# Designing a minibinder against a fungal peptidylprolyl isomerase

The target is a peptidylprolyl isomerase from Ascomycota.

Target sequence: MGVTKQLISPGNGTDKPKQGDTITMEYTGTLYDANAPDNKGKQFDSSVGRGDFQTKIGVGQVIRGWDEGVLSADGGMTLGEKCRLTITGDYAYGSRGFPGLIPPNATLVFDVQLKGINSKMM

Starting binder sequence: MISKEELEKFKKEVKEVAKKYFDEKQFDDVMEIVYKKAKNEEDMPEIFKALLQKYGKFHFPAQ

A model of the two together, with the target as the first chain:
């Protein structure tokens, strides 16, 4: 359904971000590859080594697959949680993609860890 | 070295994304850097990404 979540490591089980919160996230994004381990094909970006990514969540500042994956998929992420979000193209960059890096309509795989919700850090 | 034709094709492909982060002058400056640094067509997307991230503070989940 646009985004699916696979749990990699549980969070604290209690602190969930809400729409409009600023989250702090570590991520690695790869193209989906059905033949690759964990379906992780070619990497197009990672926050590792660049500092964690901060964004408001649930407000369309990030692709829809992130908004819904963080807030809703499997009851939403909790602080400290690592998960794998598989995001279909219509919930990502759509028919435009990102030239040379993300093909049109590409399904994306993001391994993410929720490191912070507003000022509360893991 | 890449050709001007290869650069113009790439410019057209990235223009809509680039408008979100760069005005027209900044885009021209960025493309000049891409032209100077790229050794082949495959270099252009990665150089462009690096410039977006450095000067536009871009992250791929962003839109």
């Amino acid at each position: 359904m646009g985004v699916t979540k696979q749990l990699i490591s549980p969070g604290n089980g209690t602190d969930k971000p809400k729409q409009g919160d600023t989250i702090t996230m570590e991520y690695t994004g790869t193209l989906y590859d059905a033949n690759a381990p964990d379906n992780k094909g070619k990497q197009f970006d990672s926050s590792v080594g660049r500092g964690d990514f901060q964004t408001k969540i649930g407000v369309g500042q990030v692709i829809r697959g992130w908004d819904e994956g963080v807030l809703s998929a499997d009851g939403g992420m909790t602080l400290g949680e690592k998960c794998r979000l598989t995001i279909t193209g219509d919930y990502a960059y759509g028919s435009r993609g990102f030239p040379g890096l993300i093909p049109p309509n590409a399904t994306l795989v993001f391994d993410v860890q929720l490191k912070g919700i507003n000022s509360k850090m893991m | 070295m890449i050709s001007k034709e290869e650069l113009e094709k790439f410019k057209k492909e990235v223009k809509e994304v680039a408008k979100k982060y760069f005005d027209e002058k900044q885009f021209d400056d960025v493309m000049e850097i891409v032209y100077k640094k790229a050794k082949n067509e495959e270099d252009m997307p990665e150089i462009f990404k690096a410039l977006l991230q450095k000067y536009g503070k871009f992250h791929f989940p962003a839109q």

All structures and binding outcomes here are computed predictions, untested by experiment.

## 1. L52F and Q63V

With L52F and Q63V, the binder is predicted to bind much more weakly than the starting design. Originally, its Leu52 rests against target Phe98, while its Gln63 side chain hydrogen-bonds to the backbone of target Gly60 and Val62. Valine cannot make those side-chain bonds, but the candidate has no reliable modelled position, and either mutation could be responsible.

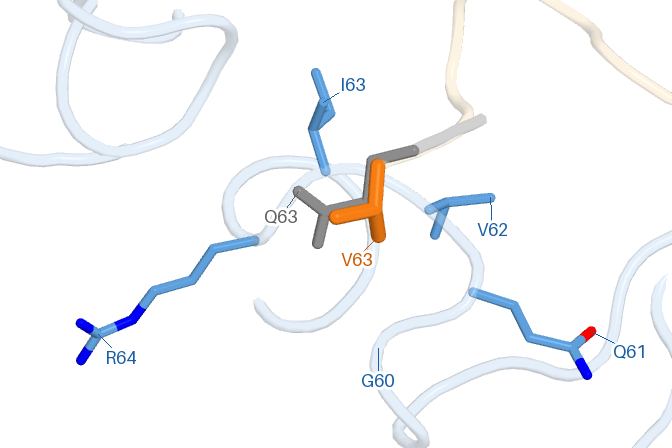
Q63V beside target Gly60, Gln61, Val62 and Ile63, with the old side chain gray, the new one orange and target residues blue. Only one of the repeated predictions is pictured each time, with dashes for its possible hydrogen bonds; only those that persist from model to model count as bonds in the text.

## 2. V14A

V14A, in the binder's first helix, is predicted to improve binding. Val14 sat against target Pro99, which alanine only grazes. Binder Phe10 now meets that proline, and Glu13 loses contact with it. A smaller side chain may let the helix present its aromatic ring to Pro99 more comfortably. This candidate becomes the best design so far.

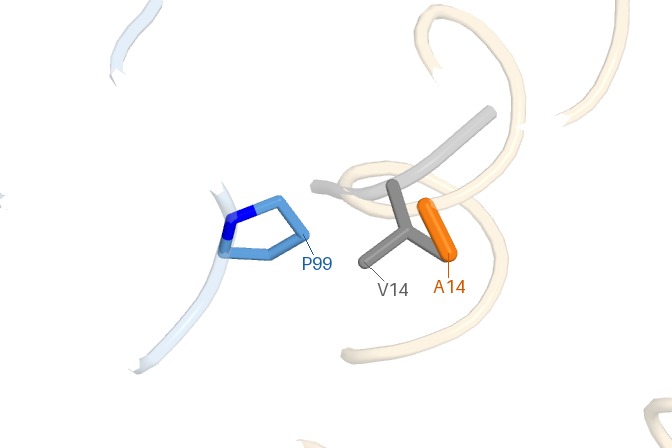
V14A next to target Pro99.

## 3. F10Y and F60V

Adding F10Y and F60V is predicted to impair binding severely. Binder Phe10 touched target Pro99, while Phe60, in the binder's terminal loop, nestled among target Phe44, Asp45, Tyr93, Phe98, Leu101 and Ile102. Valine probably underfills this largely hydrophobic pocket. No trustworthy bound arrangement emerges, however, and the tyrosine may contribute too.

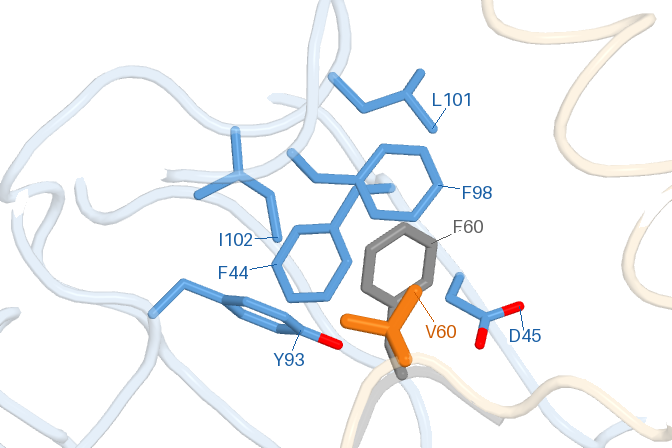
F60V among target Phe44, Asp45, Tyr93, Phe98, Leu101 and Ile102.

## 4. F60H and A62W

The candidate carrying F60H and A62W is predicted to bind far more weakly. Histidine offers Phe60's pocket a smaller, more polar ring. Tryptophan adds bulk where binder Ala62 used only its backbone, hydrogen-bonding to target Tyr93. Either could unsettle the loop, though the modelled placement is too uncertain to show how.

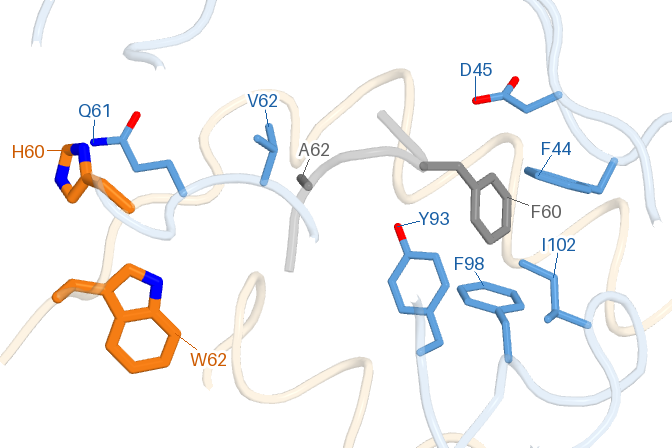
F60H and A62W, laid onto the earlier design's pose, near target Phe44, Gln61, Tyr93 and Phe98.

## 5. F10V and Q63L

Together, F10V and Q63L are predicted to impair binding sharply, and no convincing complex forms in the model. Valine removes the ring that met target Pro99. Leucine is about the size of glutamine but lacks the amide that bonded to target Gly60 and Val62. As in candidate 1, losing that amide is a plausible cause, entangled with a second mutation.

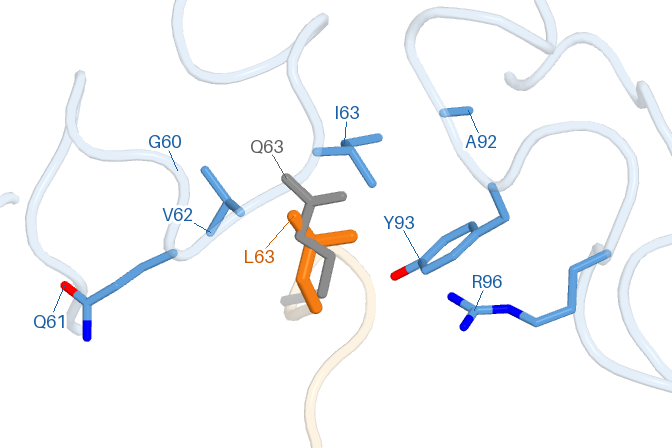
Q63L near target Gly60, Gln61, Val62 and Ile63.

## 6. Q53K

With Q53K alone, the binder is predicted to bind much more weakly. Gln53, on its third helix, hydrogen-bonded to target Asp45 and lay against target Arg50. Lysine might seem a good partner for the aspartate, but it would also bring positive charge close to the arginine. That repulsion is an inference, since the candidate cannot be placed with confidence.

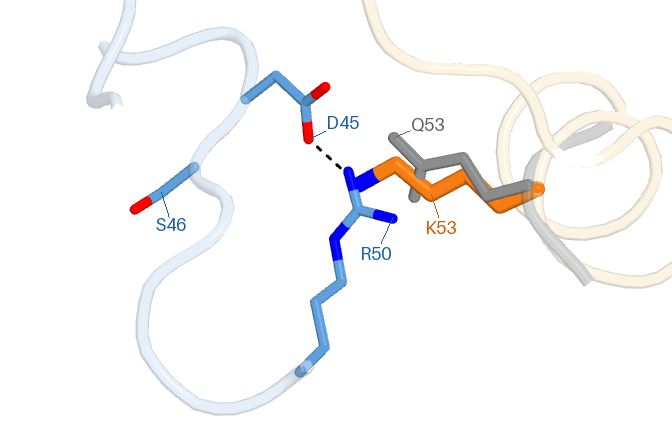
Q53K with target Asp45, Ser46 and Arg50.

## 7. F60W

F60W is predicted to impair binding greatly, leaving no dependable picture of the complex. Tryptophan is aromatic too, but its double ring may be too large for the space between target Phe44, Tyr93 and Phe98. Alongside the valine and histidine candidates, this single mutation suggests that the pocket favors phenylalanine's particular size and nonpolar character.

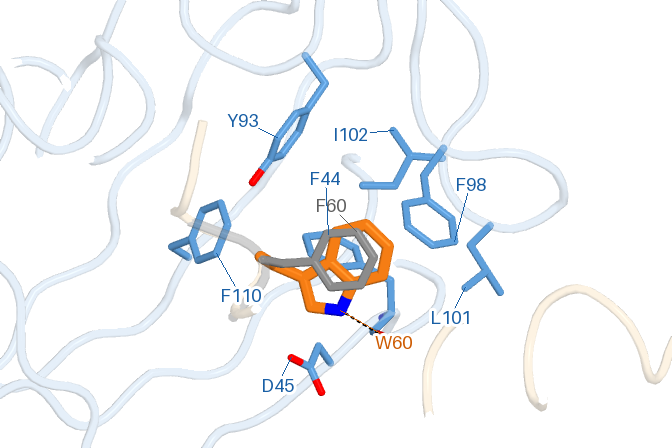
F60W amid target Phe44, Tyr93, Phe98, Ile102 and Phe110.

## 8. F48W and F60K

Combining F48W with F60K gives a candidate predicted to bind far more weakly. Binder Phe48 leaned on target Phe98, where tryptophan would need more room. Lysine at position 60 would put a charge among mostly oily side chains, a cost that nearby target Asp45 may not repay. The new contacts are unresolved, so both explanations are tentative.

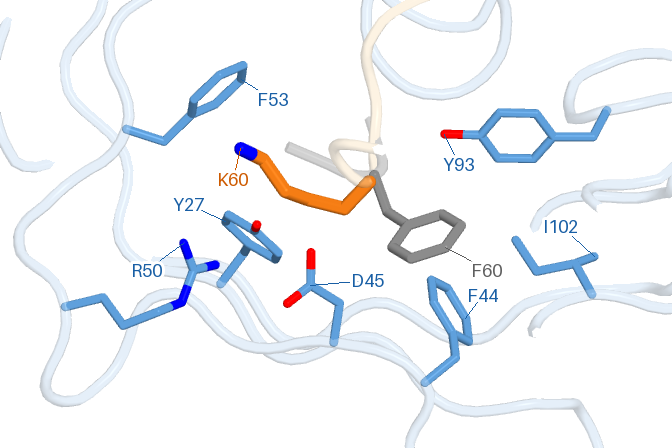
F60K with target Tyr27, Phe44, Asp45, Arg50 and Tyr93.

## 9. Q53W and F60Y

Q53W and F60Y are predicted to weaken binding substantially, and the binder's position becomes uncertain. Tryptophan brings a rigid bulk to the spot where glutamine met target Asp45 and Arg50. Tyrosine adds only a hydroxyl to binder Phe60, but burying that group can be costly without a well-placed partner. The two effects cannot be separated here.

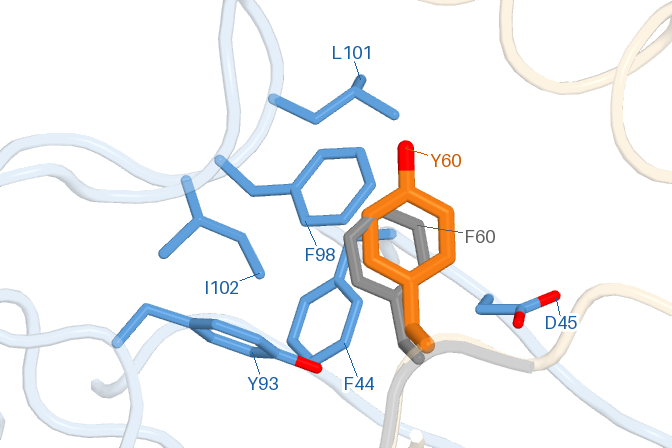
F60Y surrounded by target Phe44, Asp45, Tyr93 and Phe98.

## 10. A14L

The A14L candidate is predicted to bind more weakly than the best design so far, which still carries only V14A. Leucine makes fuller contact with target Pro99, binder Glu13 returns to that proline, and the backbone of binder Phe58 gains a hydrogen bond to target Arg50. In exchange, binder Phe10 leaves Pro99 and binder Glu46 leaves target Leu101. Like valine, leucine seems to keep Phe10 from a more useful contact.

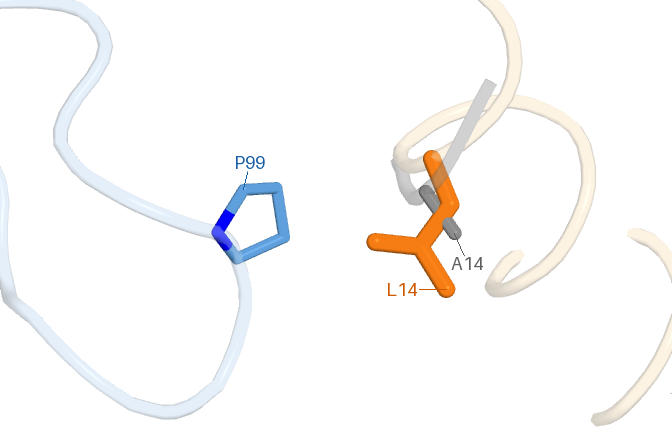
A14L beside target Pro99.

## 11. A14V and E46K

Pairing A14V with E46K is predicted to impair binding. Binder Val14 and Glu13 again meet target Pro99 in place of Phe10. Lys46 does not keep glutamate's contact with target Leu101, although binder Lys49 gains a salt bridge to target Asp45. Candidate 2 already favored alanine over valine, so the reversal may explain the result, and the effect of E46K remains unclear.

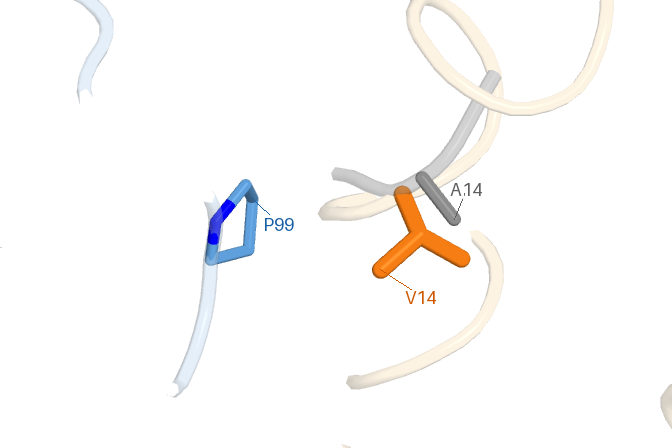
A14V alongside target Pro99.

## 12. K49R and H59F

With K49R and H59F, the binder is predicted to bind much more weakly and finds no well-defined seat on the target. Its Lys49 hydrogen-bonded to the backbone of target Phe44 and touched Leu101. Its His59 hydrogen-bonded to target Tyr27 and Arg50 and lay against target Phe53. A phenyl ring cannot supply those hydrogen bonds, and arginine's broader tip may fit differently from lysine's. Either could matter.

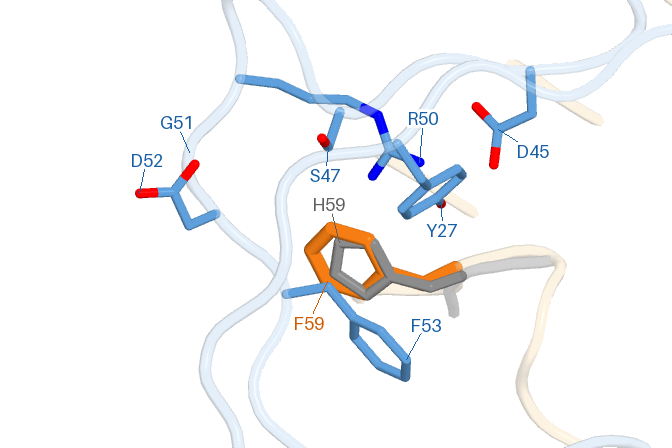
H59F near target Tyr27, Asp45, Arg50 and Phe53.

## 13. E41K and Q53M

With E41K and Q53M, the binder is predicted to bind much more tightly. Met53 gives up glutamine's hydrogen bond to target Asp45 but stays against Arg50, and binder Lys49 now forms a salt bridge with Asp45. Binder Val17 and Phe48 gain contacts with target Arg96 and Pro99, respectively. Hydrogen bonds from binder His59 to target Tyr27, and from the binder's Phe60 backbone to Asp45, disappear.

Flexible, uncharged methionine may suit the arginine's flank better than lysine or tryptophan, while freeing Asp45 for Lys49. Binder Lys41 makes no lasting target contact, but its charge reversal could act indirectly, so the credit belongs to the pair. Both mutations are carried forward.

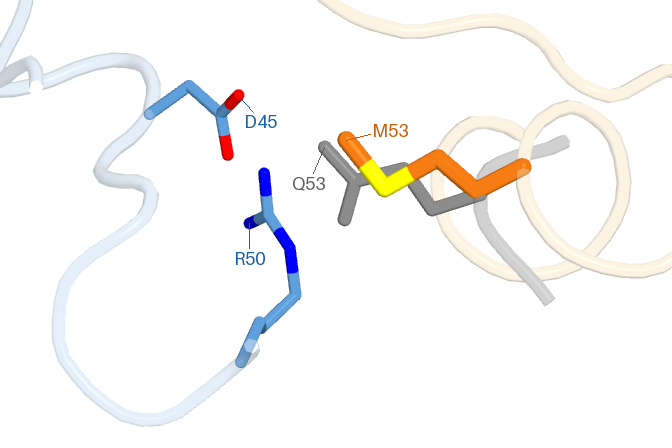
Q53M with target Asp45 and Arg50.

## 14. F22L and I47L

F22L and I47L are predicted to improve binding. Binder position 22 lies in a loop and position 47 in the third helix, and neither steadily touches the target before or after. Binder Glu13 regains contact with target Pro99. The binder's own packing may have shifted, but the contacts do not really explain the gain. This becomes the best design so far.

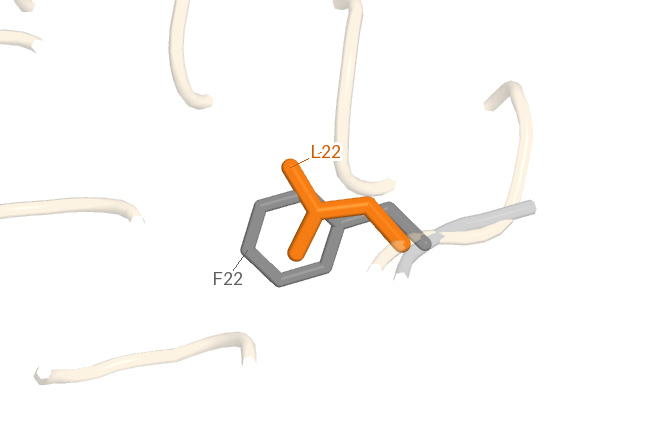
F22L, with no target residue close enough to be drawn.

## 15. M53K and F60L

A candidate with M53K and F60L is predicted to bind far more weakly, with no credible bound geometry. Lysine again puts positive charge at a position facing target Arg50, as it did alone in candidate 6. Leucine is hydrophobic but lacks the flat ring that fitted among target Phe44, Tyr93 and Phe98. Its share of the loss is unknown.

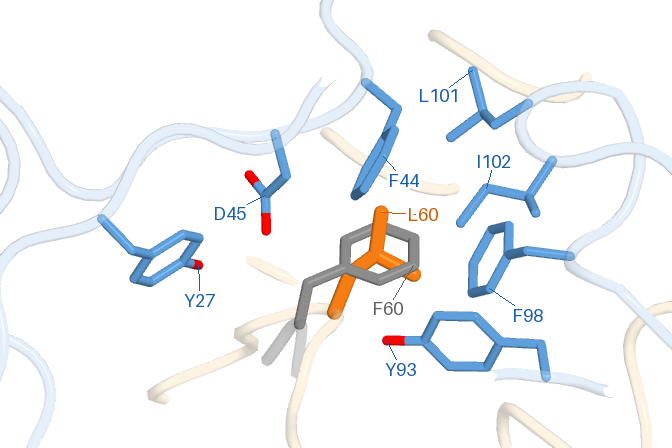
F60L among target Tyr27, Phe44, Tyr93, Phe98 and Ile102.

## 16. E46Y and L52F

E46Y and L52F are predicted to impair binding severely. Binder Glu46 only brushed target Leu101, whereas tyrosine settles against it and hydrogen-bonds to target Lys42. Binder Phe52 keeps leucine's contact with target Phe98. However, binder Lys49 loses Phe98, and binder Glu13 loses target Pro99. These changes hardly account for so large a drop. L52F also appeared in candidate 1 and may crowd Phe98, but it is never tested alone.

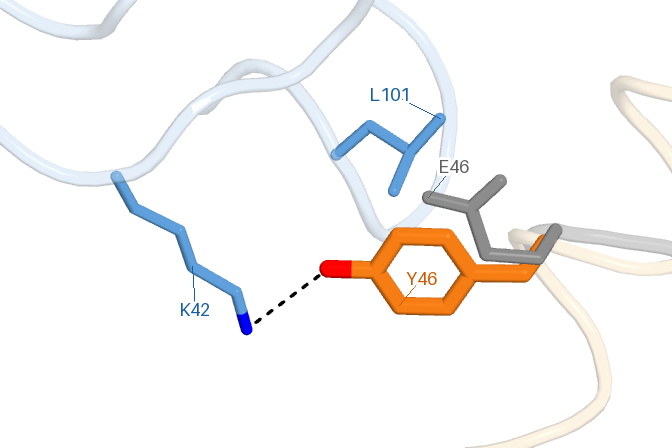
E46Y beside target Lys42 and Leu101.

## The resulting design

Candidate 14 is the best overall. It carries V14A, F22L, E41K, I47L and Q53M, has a confidently modelled interface, and is predicted to bind much more tightly than the starting design.

Final binder sequence: MISKEELEKFKKEAKEVAKKYLDEKQFDDVMEIVYKKAKNKEDMPELFKALLMKYGKFHFPAQ

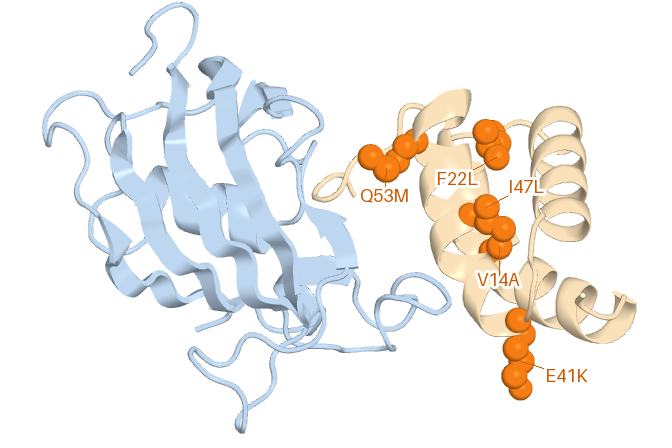
The whole final complex, with the target pale blue, the binder pale orange and side chains that differ from the start as orange spheres.

## What this target wants from a binder

The predictions favor keeping the binder's terminal loop intact. Phe60 fills the pocket lined by target Phe44, Tyr93, Phe98 and Ile102. Every candidate replacing it is predicted to bind far more weakly, although only tryptophan is tested alone. Binder Pro61, never mutated, sits among target Tyr27, Phe53, Val62, Ile63, Trp66 and Phe110. Polar His59, small Ala62 and the hydrogen-bonding amide of Gln63 also look worth keeping in the binder, on evidence from paired mutations.

On the binder's helices, the favored surface is hydrophobic: Phe10, Val17, Phe48 and Leu52 gather around target Phe98 and Pro99, with a small alanine at position 14. Near target Asp45 and Arg50, the best modelled arrangement has binder Lys49 supplying the salt bridge and neutral Met53 alongside. Lys41, Leu22 and Leu47 belong to favorable pairs despite making no steady target contact.

The predictions argue against replacing binder Phe60, putting lysine at position 53 or enlarging position 14 to valine or leucine. More tentatively, they also disfavor phenylalanine at position 52 and a nonpolar side chain at position 63.